The starting design is a 120-residue nanobody (VHH) that sits against helices and adjoining loops of its target, a CarD family transcriptional regulator from Anaerovibrio. All structures and binding outcomes here are computed, not measured.

Target sequence: MLQVGDQVVYPMHGAGEIAGIEECEIMGQVKQYFILQLPVGDIRIMIPTDNADGIGLRQISPPEMLDRVAEVLLDEPERPLGSWNKRFHSNLNRLKTGDILEVAAVIRNLILQDRRKRISGGEKRLLELARQIFVSELSFALKLPTEQAEGWMMEKLDSNHS

Starting design: EVQLVESGGGVVQPGRSLRLSCAASGFRISNKAMHWVRQAPGKGLEWIGNIEVSGRTDYNPSLKSLVTISRDDSTNTLYLQMNSLRAEDTAIYYCARERYLGGRFRFAYWGKGTLVTVSS

The predicted pose of the binder on its target:
Amino acid sequence: MLQVGDQVVYPMHGAGEIAGIEECEIMGQVKQYFILQLPVGDIRIMIPTDNADGIGLRQISPPEMLDRVAEVLLDEPERPLGSWNKRFHSNLNRLKTGDILEVAAVIRNLILQDRRKRISGGEKRLLELARQIFVSELSFALKLPTEQAEGWMMEKLDSNHS
Amino acid sequence: EVQLVESGGGVVQPGRSLRLSCAASGFRISNKAMHWVRQAPGKGLEWIGNIEVSGRTDYNPSLKSLVTISRDDSTNTLYLQMNSLRAEDTAIYYCARERYLGGRFRFAYWGKGTLVTVSS
Repeated sequence: MLQVGDQVVYPMHGAGEIAGIEECEIMGQVKQYFILQLPVGDIRIMIPTDNADGIGLRQISPPEMLDRVAEVLLDEPERPLGSWNKRFHSNLNRLKTGDILEVAAVIRNLILQDRRKRISGGEKRLLELARQIFVSELSFALKLPTEQAEGWMMEKLDSNHS
Repeated sequence: EVQLVESGGGVVQPGRSLRLSCAASGFRISNKAMHWVRQAPGKGLEWIGNIEVSGRTDYNPSLKSLVTISRDDSTNTLYLQMNSLRAEDTAIYYCARERYLGGRFRFAYWGKGTLVTVSS
């Protein structure tokens, strides 16, 4: 059960904190909303409390998950799918899961591919979204400023000579 | 090109200790989660434990007091220390490397194993 003060991840948007619960009347119905504060972009998002699980809202990954994240970032990239369209939609679908390991794998694959051969503009935009989401969660999980969390990620990737 | 080669097996008396080695090539063991698994004659695979990238170890609860996993990054070698050996520890011992593929972790690379026989 999510509550005020919990650090959470909103898939495709990043990590933040539940700052409050408020009631709002919309179209004649009174509903409760979580008020999420996301440091990325300094934005506040209202999510109906009865739909939090449906949108995939979850708590920040625990410390033991960081070992698994490091393993993924340090591992060999997956072989890319044959068509650009299949690759793009596969990556997007993986990011939509909100699973930190899936996000890490997408980032690893795209960064390592870009280093070997320039990726497309569409893939670069997807990579930027993925990095933003991932680093925001790392920042909370590592209890580090965003720049240092990004450094942690890049240290693993720079050690990956796949 | 990834290879895992176990060694150190053999015949050992009950109550004794034995250290197994797993020499890795084609990758750095410090960058991967590494596992020990064994198979006794006529039985299925039994997970012994692992060492994570961080160096943290986890063990099968039934074996936890009897085994220790370590690694030496300078020689790229994984170790399994086994103490107070008994007949039921007779098995082929494998080291294995984990990968994250298809949305889950799986043992992607295995050595050929080293036989440990505990016998008087």

Numbering runs sequentially along each chain, with no antibody scheme. In the binder's CDR3, Tyr100 and Phe105 cover a hydrophobic patch around target Val72 and Leu101. Binder Arg97 and Arg99 form salt bridges with target Asp75 and Glu76, and binder Glu98 pairs with target Arg68. CDR1 meets target Leu74 and Asp75, while CDR2 lies by target Asp67, Arg68 and Glu71.

## Variant 1: positions 97 and 105

Arg97 to Asn with Phe105 to Arg, against the starting design: predicted binding is far worse. The variant cannot be placed reliably on the target. It removes a positive charge facing target Asp75 and Glu76 and replaces the ring covering target Val72 and Leu101 with a charged group. Either could be responsible, and neither substitution is kept.

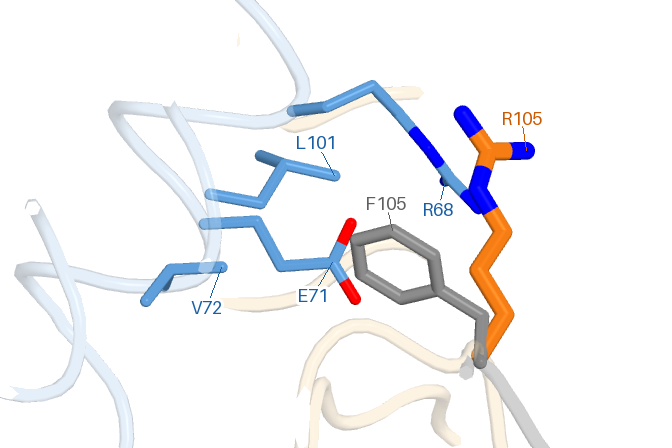
Phe105 to Arg, overlaid on the starting pose, with the old side chain gray, the new one orange, and target Arg68, Glu71, Val72 and Leu101 blue. In every panel, a dashed line is a polar contact in that particular model; a bond that most other predictions lack is treated as absent in the text.

## Variant 2: position 32

The substitution under evaluation is Lys32 to Phe in CDR1, and the result is a tighter predicted binder than the starting design. The lysine pairs with target Asp75 and hydrogen-bonds to the Leu74 backbone, whereas the ring rests against target Glu71, Leu74 and Asp75. CDR2 loses contacts with target Asp67 and Glu71, while CDR3 gains them at Pro77 and Glu78. The new packing seems to outweigh the polar losses, and this becomes the working design.

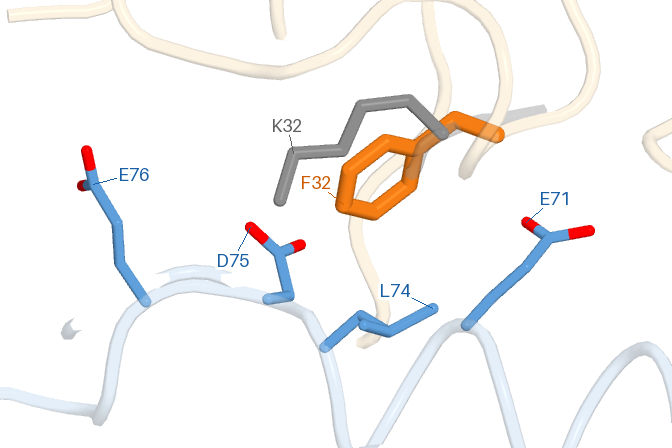
Lys32 to Phe beside target Glu71, Leu74, Asp75 and Glu76.

## Variant 3: positions 27 and 97

If the working design takes Phe27 to Glu and Arg97 to Lys, its complex is expected to form far less readily. No dependable pose emerges. In CDR1, Phe27 only grazes target Asn160, but may support its own loop. Lysine keeps the charge of Arg97, yet may pair less well with target Asp75. Both substitutions are dropped.

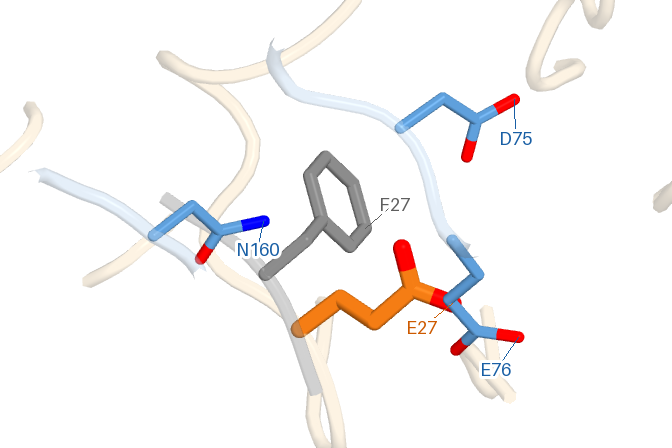
Phe27 to Glu with target Asp75, Glu76 and Asn160.

## Variant 4: positions 30 and 101

For this target, the variant with Ser30 to Leu and Leu101 to Tyr is modelled as about as good a binder as the working design. Position 30 in CDR1 makes no lasting contact either way. In CDR3, tyrosine only brushes target Glu78, where leucine packs, while binder Val53 regains target Glu71. The working design stays unchanged.

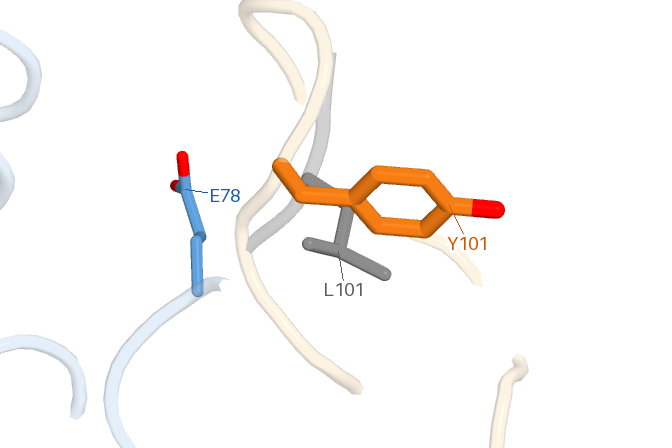
Binder Leu101 to Tyr near target Glu78.

## Variant 5: positions 52 and 102

Glu52 to Trp with Gly102 to Tyr, against the working design: predicted binding is better. Neither old residue holds a steady contact. Trp52 in CDR2 now lies against target Arg68, a common pairing for an aromatic ring. Tyr102 in CDR3 packs against target Glu78 and Arg94, and its backbone hydrogen-bonds to Glu78, which binder Leu101 releases. The credit cannot be divided, and both substitutions are carried forward.

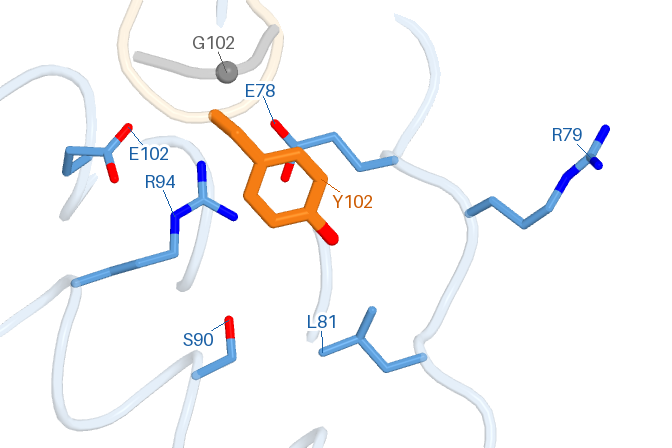
Gly102 to Tyr among target Glu78, Arg79, Leu81 and Arg94.

## Variant 6: positions 102 and 103

Here Tyr102 to Glu and Gly103 to His are evaluated, giving a looser predicted binder than the working design. Position 102 loses its hold on target Glu78 and Arg94, and its new carboxylate may be repelled by this largely acidic surface. His103 packs against target Glu102 and hydrogen-bonds to it, as the glycine backbone does, but binder Phe32 and Val53 leave target Glu71. Neither substitution is kept.

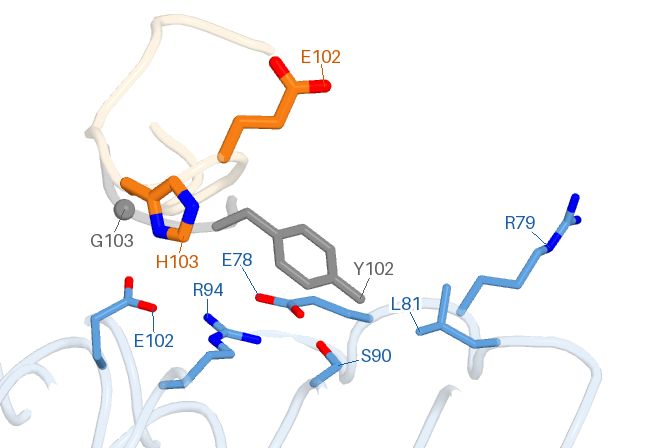
Tyr102 to Glu and Gly103 to His near target Glu78, Arg94 and Glu102.

## Variant 7: positions 32 and 97

With Phe32 to Trp and Arg97 to Gly, the complex is predicted to form far less readily than with the working design. The pose is too uncertain to read. Glycine cannot keep the salt bridge to target Asp75, and tryptophan may be too bulky for the space by target Glu71 and Leu74. The pair is discarded.

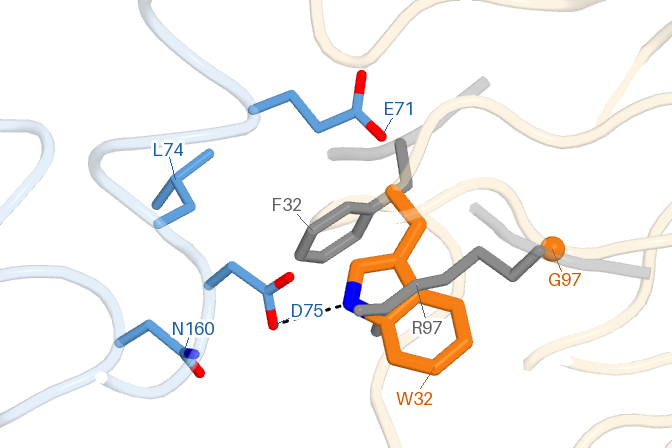
Phe32 to Trp and Arg97 to Gly with target Glu71, Leu74, Asp75 and Asn160.

## Variant 8: positions 32 and 100

Toward this target, the variant with Phe32 to Ile and Tyr100 to Met is a far worse predicted binder than the working design. It has no reliable placement. Two rings disappear together, one from beside target Leu74 and one from the patch at target Val72, Leu101 and Ala105, so their effects cannot be separated. Neither substitution is retained.

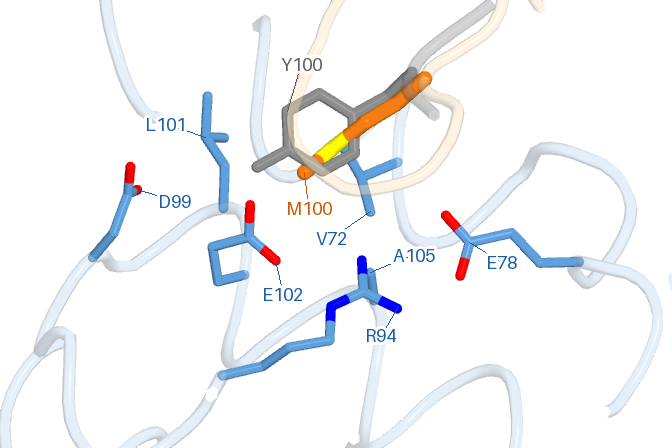
Tyr100 to Met with target Val72, Leu101, Glu102 and Ala105.

## Variant 9: position 100

Tyr100 to Leu alone, against the working design: computed binding is far worse. Leucine still touches target Val72 and Leu101, but loses the packing against Glu102 and Ala105 and the hydrogen bond to Glu102. A new salt bridge from binder Arg99 to target Asp75 does not compensate. The site appears to need tyrosine's reach and polar tip as well as hydrophobicity, and Tyr100 stays.

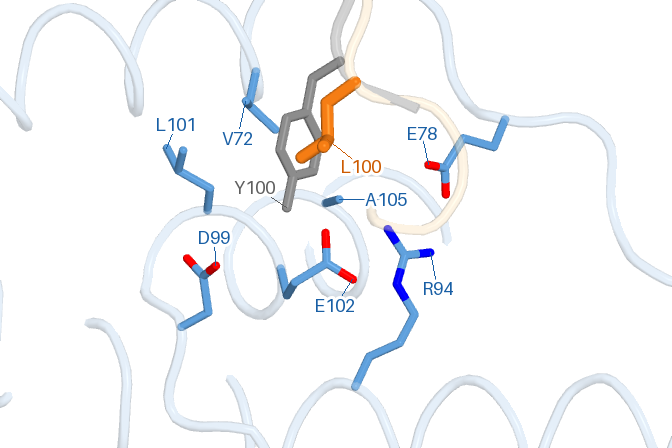
Tyr100 to Leu with target Val72, Leu101, Glu102 and Ala105.

## Variant 10: positions 54 and 102

Under evaluation are Ser54 to Asn and Tyr102 to Gly, and the resulting binder is predicted to be tighter than the working design. Position 54 in CDR2 only skims target Asp67 either way. Restoring glycine gives up the tyrosine's contacts with target Glu78 and Arg94, but binder Leu101 returns to Glu78 and binder Arg99 pairs with target Asp75. CDR3 may settle better, though neither substitution is isolated. Both enter the working design.

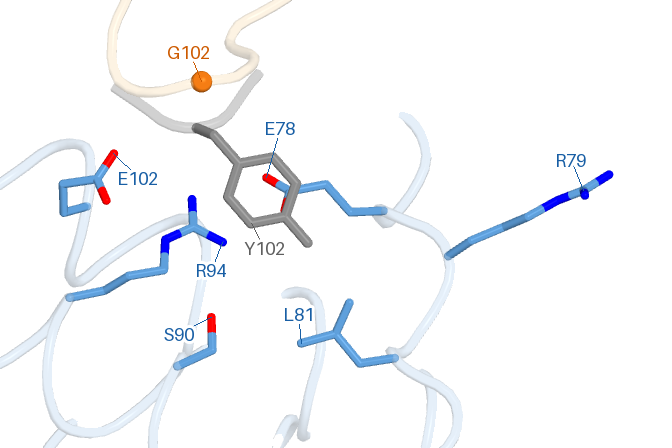
Tyr102 to Gly near target Glu78, Arg79, Leu81 and Arg94.

## Variant 11: positions 29 and 30

If the working design undergoes Ile29 to Lys and Ser30 to Leu, its complex is expected to form less readily. Neither CDR1 position steadily touches the target before or after, so contacts do not explain this. Ile29 may help hold the loop's shape. Both substitutions are dropped.

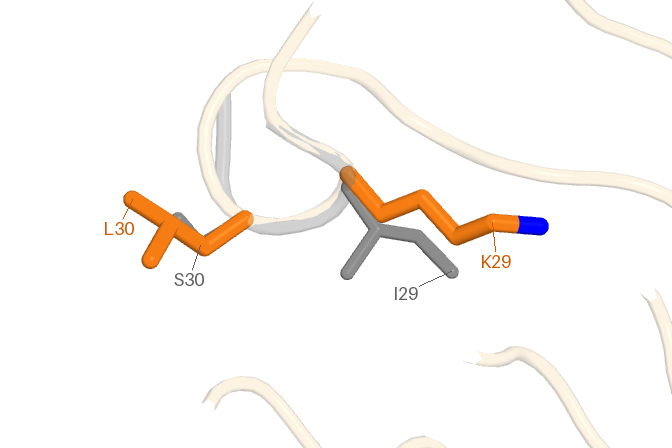
Ile29 to Lys and Ser30 to Leu, with no target residue close enough to draw.

## Variant 12: positions 33 and 101

For this target, the variant with Ala33 to Gly and Leu101 to Tyr is modelled as a worse binder than the working design. Position 33 in CDR1 keeps its backbone hydrogen bond to target Glu71, but binder Val53 slips off that residue, and position 101 loses target Glu78. Glycine may make the end of CDR1 too flexible. Neither substitution is kept.

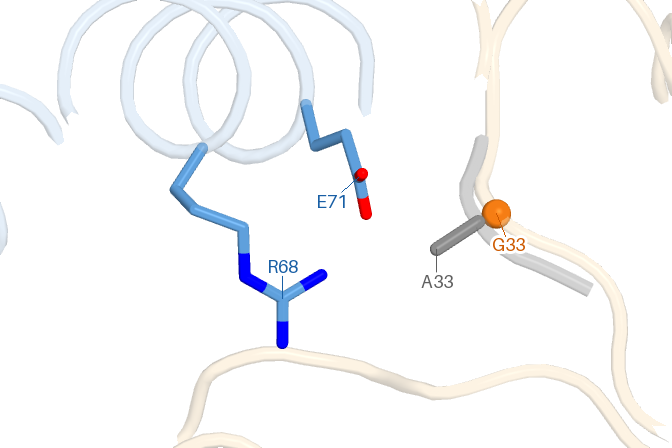
Ala33 to Gly near target Arg68 and Glu71.

## Variant 13: position 98

Glu98 to Arg in CDR3, against the working design: predicted binding is worse. The salt bridge to target Arg68 gives way to one with Glu71, leaving two positive charges close together. CDR2 gains contacts with target Asp67, but binder Phe32, Ala33 and Val53 all lose theirs with Glu71. Repulsion and displacement probably outweigh the gains, so Glu98 stays.

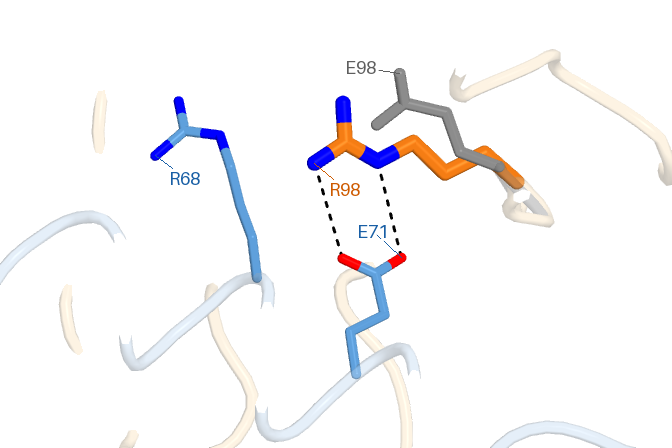
Glu98 to Arg with target Arg68 and Glu71.

## Variant 14: positions 29 and 102

The pair evaluated is Ile29 to Lys and Gly102 to Tyr, and it gives a looser predicted binder than the working design. Position 29 still has no stable contact. Unlike glycine, Tyr102 engages target Glu78, Arg79, Leu81 and Arg94, but binder Arg99 loses its bridge to target Asp75 and binder Leu101 leaves Glu78. Ile29 to Lys also features in variant 11, so the tyrosine cannot be singled out. Both are discarded.

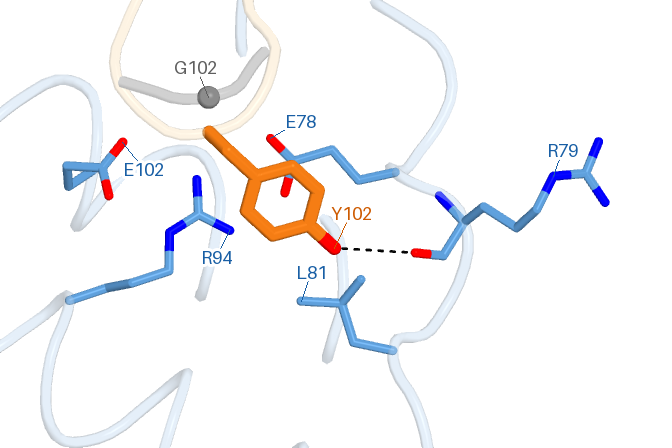
Gly102 to Tyr among target Glu78, Arg79, Leu81 and Arg94.

## Variant 15: position 101

If the binder takes Leu101 to Tyr alone, its complex is predicted to form about as readily as the working design's. Packing against target Glu78 disappears at little apparent cost, which points to Ala33 to Gly as the likelier cause of the loss in variant 12. The working design keeps leucine.

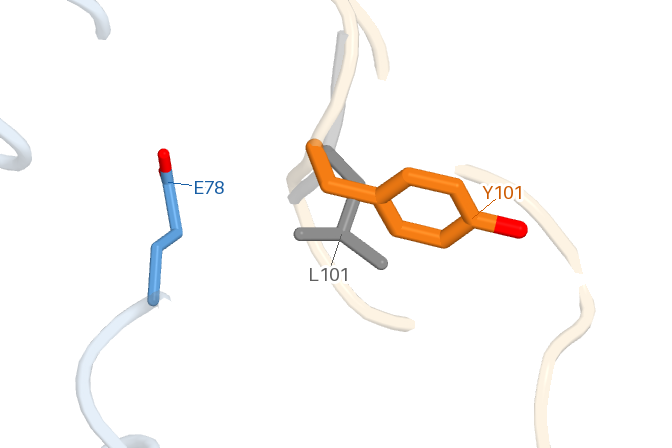
Binder Leu101 to Tyr with target Glu78.

## Variant 16: positions 98 and 101

Toward this target, the variant with Glu98 to Arg and Leu101 to Tyr is a far worse predicted binder than the working design. Arg98 again sits near target Arg68 and pairs with Glu71, which loses binder Phe32, Ala33 and Val53. Position 101 again leaves target Glu78. The contacts do not clearly explain why the drop exceeds that of Glu98 to Arg alone. Neither substitution is kept.

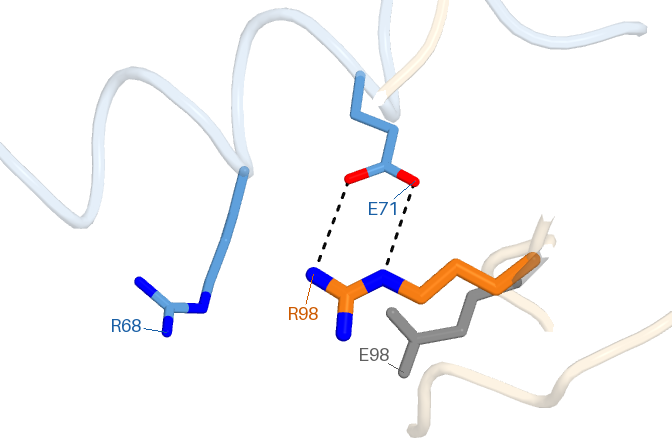
Glu98 to Arg beside target Arg68 and Glu71.

## The final design and what the target wants

The best design overall is variant 10, predicted to bind far better than the start, with a confidently modelled interface. Its net substitutions are Lys32 to Phe, Glu52 to Trp and Ser54 to Asn.

Final design: EVQLVESGGGVVQPGRSLRLSCAASGFRISNFAMHWVRQAPGKGLEWIGNIWVNGRTDYNPSLKSLVTISRDDSTNTLYLQMNSLRAEDTAIYYCARERYLGGRFRFAYWGKGTLVTVSS

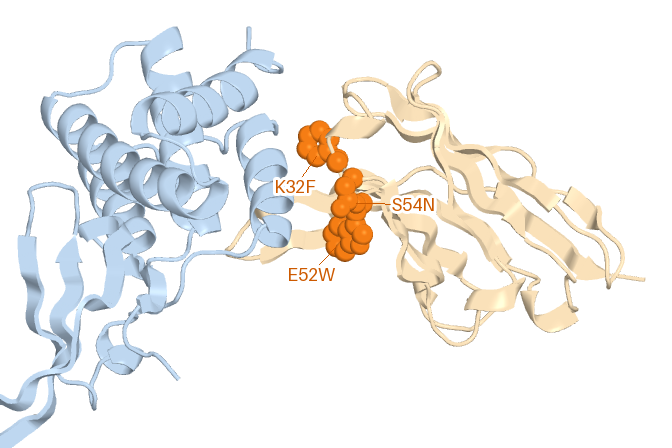
The final complex, with the target pale blue, the binder pale orange and the side chains that differ from the start as orange spheres.

The predictions favor aromatic packing bordered by matched charges. Binder Tyr100 has the clearest support: it covers target Val72, Leu101 and Ala105 and hydrogen-bonds to Glu102, and leucine is a poor replacement. Phenylalanine is preferred to lysine at binder position 32, against target Glu71, Leu74 and Asp75. Binder Phe105 and Trp52 add rings against target Arg68, although those positions, like 54, change only alongside others.

Among charges, the predictions favor binder Glu98 opposite target Arg68, with binder Arg97 and Arg99 facing target Asp75. Every variant replacing Arg97 fares far worse, though each carries a second substitution, and Arg99 is never varied.

They disfavor arginine at binder position 98 and, less certainly, lysine at 29 and glycine at 33. Binder position 101 accepts leucine or tyrosine while Glu98 is in place, and glycine suffices at 102, where tyrosine's extra contacts bring no clear predicted benefit.